Engineer: The target is an acyl carrier protein from Clostridia, and the site spans helices and loops with acidic and hydrophobic side chains.

Target sequence: MIFEEVRAQIAEVLAVNADEIKMNTRPIEDLNADSLDVVELSVAFERRYGLKLPEDELIDLDTVRDIVNYIERRLAAERAAVLKEMP

Starting nanobody, numbered sequentially: QVQLQESGGGLVQAGGSLRLSCKASGITASIRRNTWYRQAPGKERELVALISRNDFTYTVDSVKGRFTISRDNVQNTVYLEMNNLKPEDTAVYYCNAWTRETGEDYWGQGTQVTVSS

Analyst: Every structure and outcome here is computed by a prediction model, with nothing measured in a lab. Each mutant is compared with its parent, the best design so far, and only improvements carry forward.

Engineer: Is the T35W mutant, in CDR1, worse at binding than the parent?

Analyst: Yes, predicted worse. Threonine only grazes target L36, and with tryptophan the binder cannot be placed reliably. The ring may be too bulky.

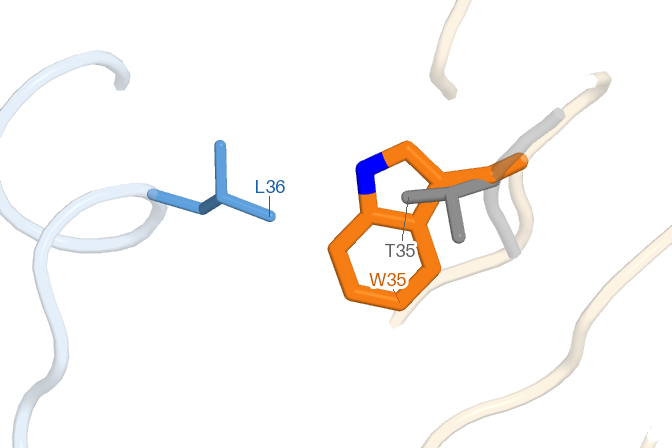
T35W beside target L36, with the old side chain gray, the new orange and the target blue. Each close-up shows one of several predicted models, with close polar atoms joined by dashes; the text goes by what most predictions agree on, which may be fewer bonds.

Engineer: Is binding diminished with R32H and R33K in CDR1?

Analyst: Yes, predicted to diminish. Binder R32 brushes target E12, V13 and A15, while R33 forms salt bridges with target D34 and D37 and rests against L36. The mutant's pose is uncertain, although lysine keeps the charge.

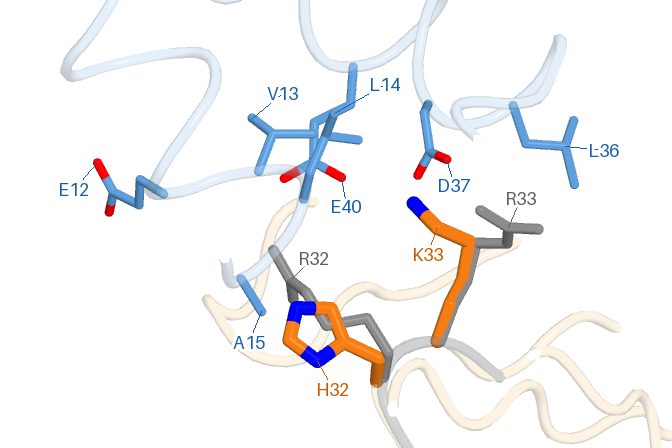
R32H and R33K overlaid on the parent's pose, near target E12, L36 and D37.

Engineer: Quick check on L50V with F56S in CDR2: gain, loss, or wash?

Analyst: A predicted loss. Binder L50 lies against target L36, and F56 against target E40 and V43. No dependable pose emerges, perhaps because smaller side chains cover less hydrophobic surface.

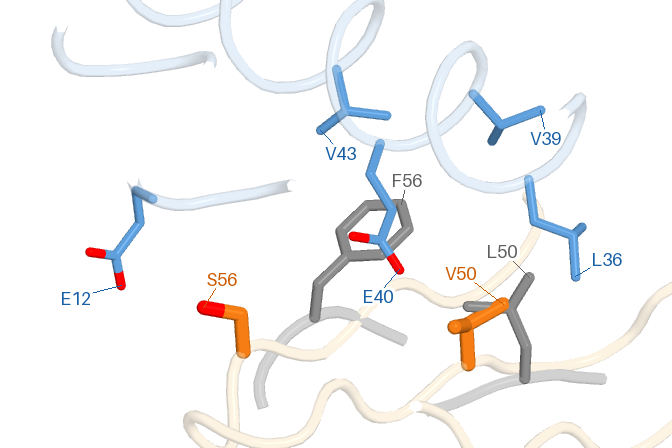
L50V and F56S near target L36, E40 and V43.

Engineer: Good or bad for binding: W98K in CDR3?

Analyst: Very good, as modelled, and it becomes the parent. Tryptophan skims target D34 and D37, whereas lysine forms a salt bridge with D34, so complementary charge probably helps. Binder R32 also takes over from R100 in pairing with target D37, and binder N54 gains a hydrogen bond to target E12.

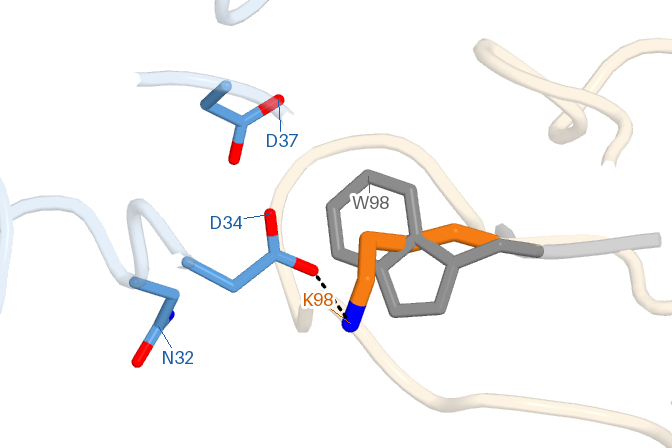
W98K near target N32, D34 and D37.

Engineer: Does G103R, in CDR3, bind worse than the parent?

Analyst: Yes, predicted worse. Glycine has no lasting contact, while arginine hydrogen-bonds to the backbone of target L14, L31 and N32. These added contacts don't explain the decline.

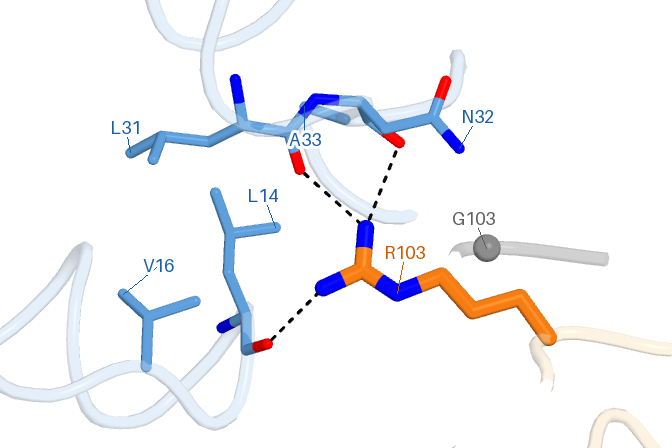
G103R near target L14, L31 and N32.

Engineer: Do R53V and N54D in CDR2 diminish binding?

Analyst: Yes, in the prediction. Valine loses the arginine's contact with target A15. Aspartate replaces a hydrogen bond to target E12 with a nearby negative charge, which probably repels it.

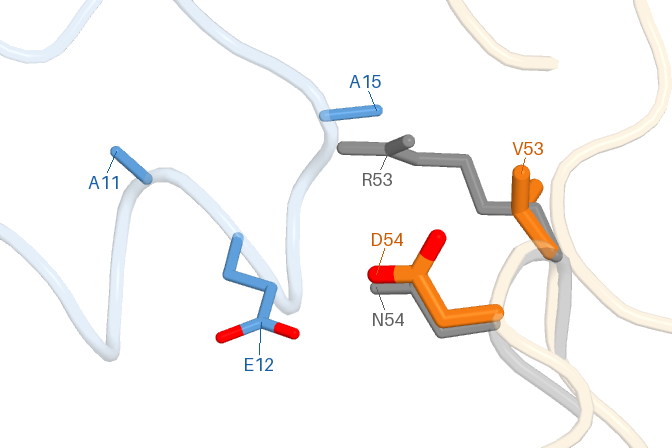
R53V and N54D near target E12 and A15.

Engineer: R33G with S52I: gain, loss, or wash?

Analyst: A large predicted loss. Glycine cannot make the salt bridges to target D34 and D37, and isoleucine lacks the hydroxyl that binder S52 offers target E40. The model finds no convincing placement.

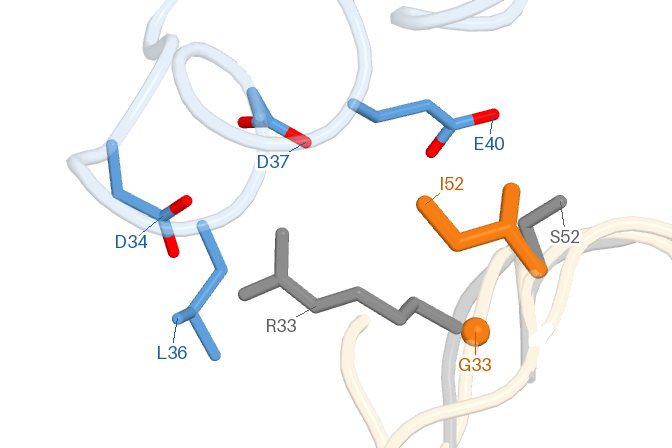
R33G and S52I overlaid on the parent's pose, near target D34, D37 and E40.

Engineer: Good or bad: R53M?

Analyst: Neither, as predicted, so the parent stays. Contact with target A15 loosens, and binder N54 loses its hydrogen bond to target E12. Both seem dispensable, which supports repulsion as the trouble with R53V and N54D.

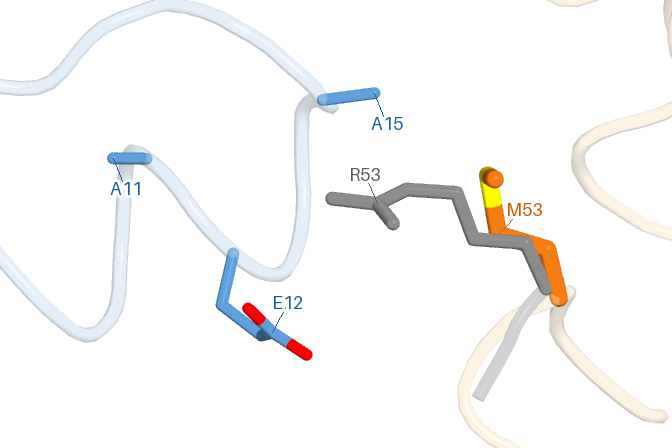
R53M near target A11, E12 and A15.

Engineer: Is the mutant with N54T and T102S worse than the parent?

Analyst: No, it's predicted better, and both carry forward. Binder T54 stays against target E12 but hydrogen-bonds to E40 instead. Position 102, in CDR3, grazes target N32 either way. The new bond may help, but neither substitution is tested alone.

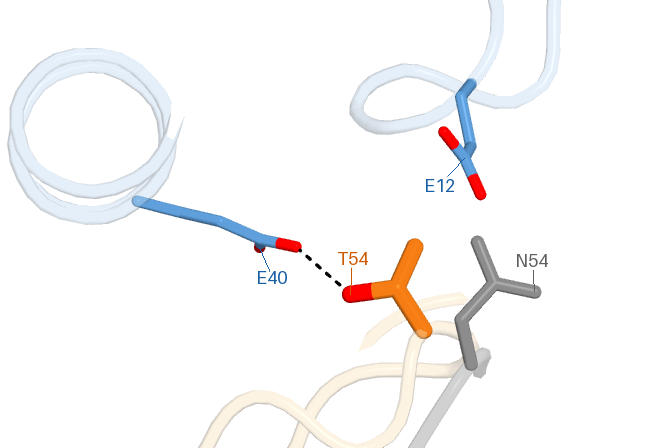
N54T near target E12 and E40.

Engineer: Is binding diminished with R32I and K98N?

Analyst: Yes, predicted to fall sharply. Isoleucine loses the salt bridge to target D37 and most of the packing against L14 and A15. Asparagine hardly reaches target D34. Removing positive charges opposite these aspartates is the likely cost.

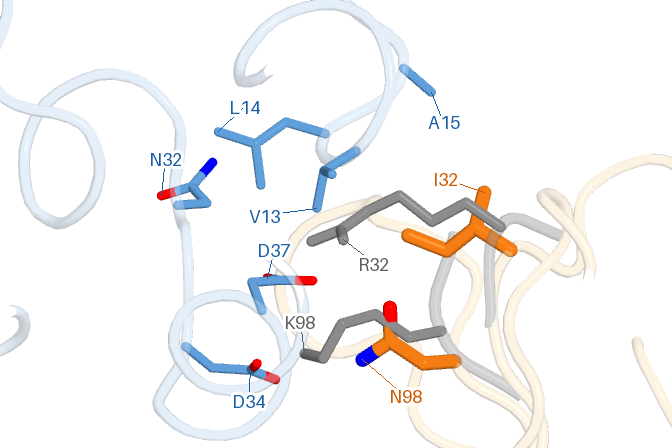
R32I and K98N near target L14, A15, D34 and D37.

Engineer: Y58L in CDR2, with T99V, E101Y and G103R in CDR3: gain, loss, or wash?

Analyst: A predicted gain, giving a new parent. Binder Y101 keeps a backbone hydrogen bond to target N32, settles against V16 and E20, and hydrogen-bonds to E20 and the N17 backbone. Binder R103 hydrogen-bonds to target N32, L58 eases away from target V39, and position 99 still makes no lasting contact. G103R alone was unfavorable earlier, so its companions may offset or alter its effect.

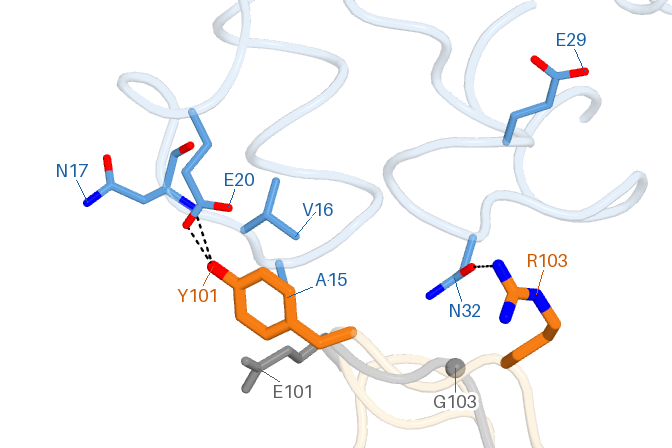
E101Y and G103R near target V16, N17, E20 and N32.

Engineer: Good or bad: R33N, L50I, S52R and S102L?

Analyst: Very bad, by prediction. The arginine pairing with target D34 and D37 goes, and a long side chain replaces the serine at target E40. Either could explain why the pose becomes unreliable, though the other substitutions may contribute.

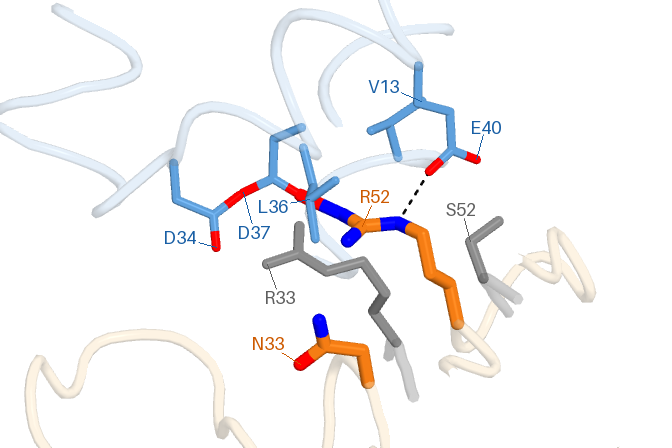
R33N and S52R near target D34, D37 and E40.

Engineer: Is L50F worse at binding than the parent?

Analyst: No, they're predicted comparable, so leucine stays. Both side chains sit against target L36, and binder L47 regains contact there. This spot seems to tolerate a larger hydrophobic group.

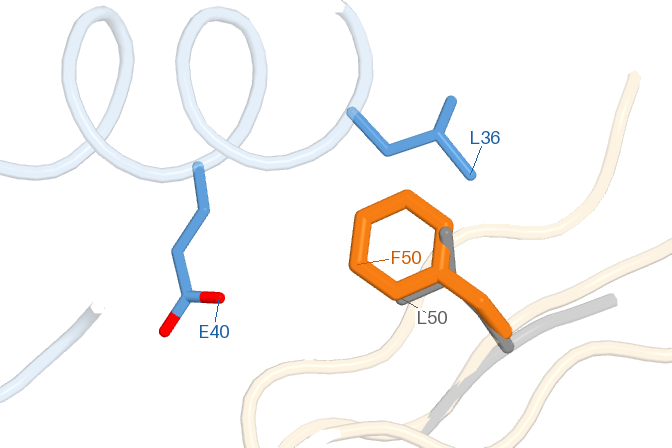
L50F near target L36 and E40.

Engineer: Do A29S in CDR1 and E104A in CDR3 diminish binding?

Analyst: No, predicted binding is about the same, and the parent stays. Neither position steadily touches the target before or after.

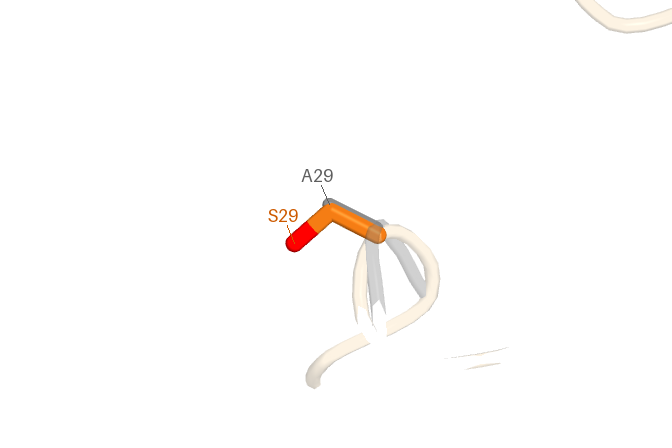
A29S, with no target residue close enough to draw.

Engineer: S52K, R53I, K98H and Y101E: gain, loss, or wash?

Analyst: A large computed loss. The side chains bonding to target E40, D34 and E20 all change, and no trustworthy pose remains. Histidine is mostly neutral, so it probably replaces lysine poorly, but the effects cannot be separated.

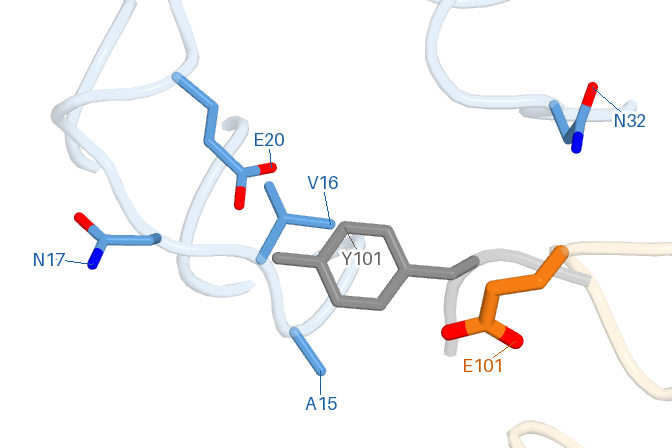
Y101E near target V16, N17 and E20.

Engineer: Good or bad: R32H, R33I, F56H and K98R?

Analyst: Predicted very bad. Both CDR1 arginines facing target D37 disappear, and the ring against target V43 turns more polar. The placement is uncertain even though position 98 stays positive.

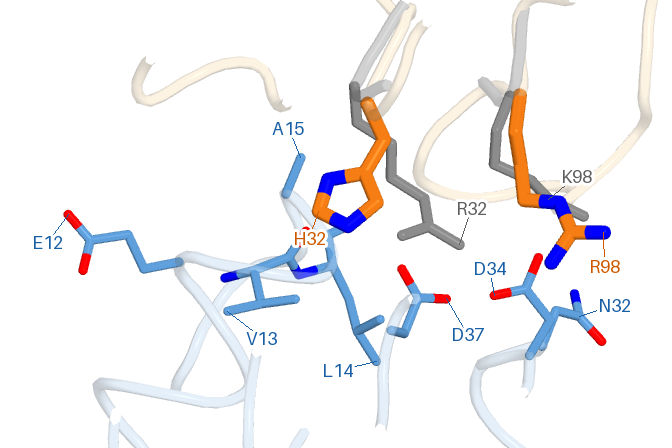
R32H and K98R overlaid on the parent's pose, near target L14, D34 and D37.

Engineer: Is R33L alone worse than the parent?

Analyst: Yes, predicted far worse. Leucine might suit target L36 but cannot pair with D34 or D37, and the model cannot settle on a pose. This isolates binder R33 as important, probably through its salt bridges.

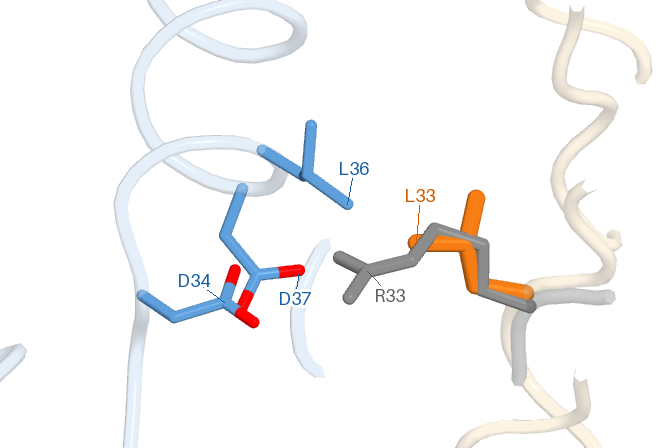
R33L near target D34, L36 and D37.

Engineer: Is binding diminished with N34I in CDR1 and Y101G?

Analyst: Yes, as modelled. Binder position 34 has no steady contact either way, while glycine gives up the tyrosine's hold on target V16, N17 and E20. That seems the likelier cause, and it comes despite a new hydrogen bond from binder K98 to the target's N32 backbone.

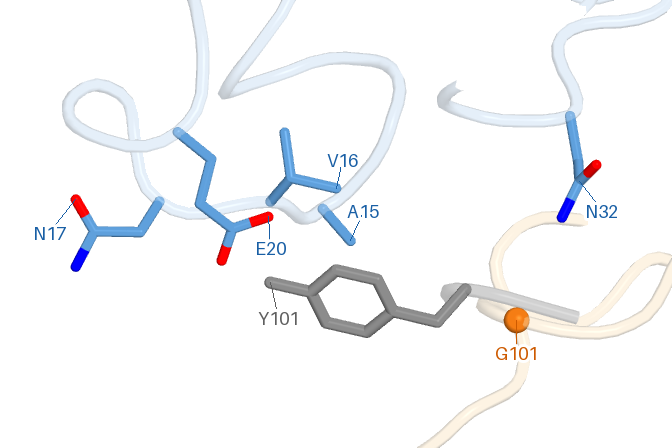
Y101G near target V16, N17, E20 and N32.

Engineer: R32Y, T54K, F56N and Y101V: gain, loss, or wash?

Analyst: A large predicted loss. Binder Y32 reduces the salt bridge with target D37 to a hydrogen bond. K54 loses target E40, N56 leaves target E40 and V43, and V101 has no stable contact. The binder also shifts, breaking its S52 bond to target E40, so the damage is probably shared.

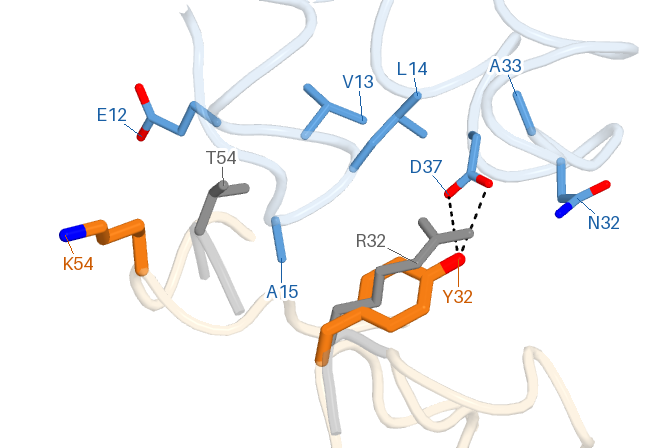
R32Y and T54K near target E12, L14, A15 and D37.

Engineer: Which design is best overall?

Analyst: The one carrying N54T, Y58L, W98K, T99V, E101Y, T102S and G103R. It is predicted to bind far better than the start, with a confidently modelled interface.

Final sequence: QVQLQESGGGLVQAGGSLRLSCKASGITASIRRNTWYRQAPGKERELVALISRTDFTLTVDSVKGRFTISRDNVQNTVYLEMNNLKPEDTAVYYCNAKVRYSREDYWGQGTQVTVSS

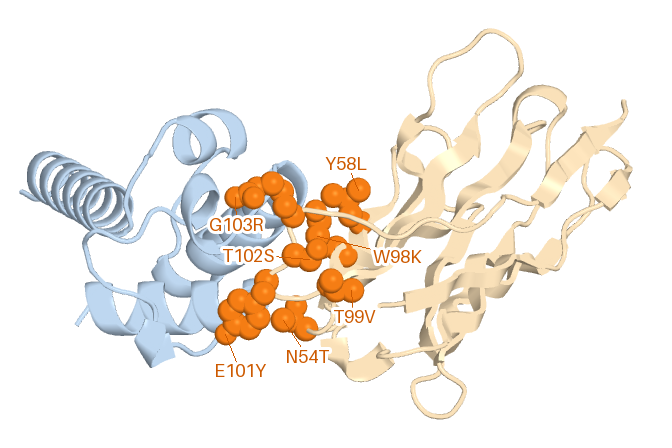
The final complex, with the target pale blue, the binder pale orange and the changed side chains as orange spheres.

Engineer: What does this target want from a binder?

Analyst: The predictions favor positive side chains facing target D34 and D37: binder R33 and K98 most clearly, and probably R32. In CDR2 they favor small hydroxyl side chains at 52 and 54 for target E40, leucine or phenylalanine at 50 for target L36, and phenylalanine at 56 for target V43. Tyrosine at 101 extends the interface to target V16 and E20. The preferences at 32, 52, 54, 56 and 101 rest on combined substitutions, so they are less certain.

The predictions argue against replacing binder R33, putting tryptophan at 35, or, more tentatively, placing a negative charge beside target E12. Extra hydrogen bonds alone do not guarantee better predicted binding.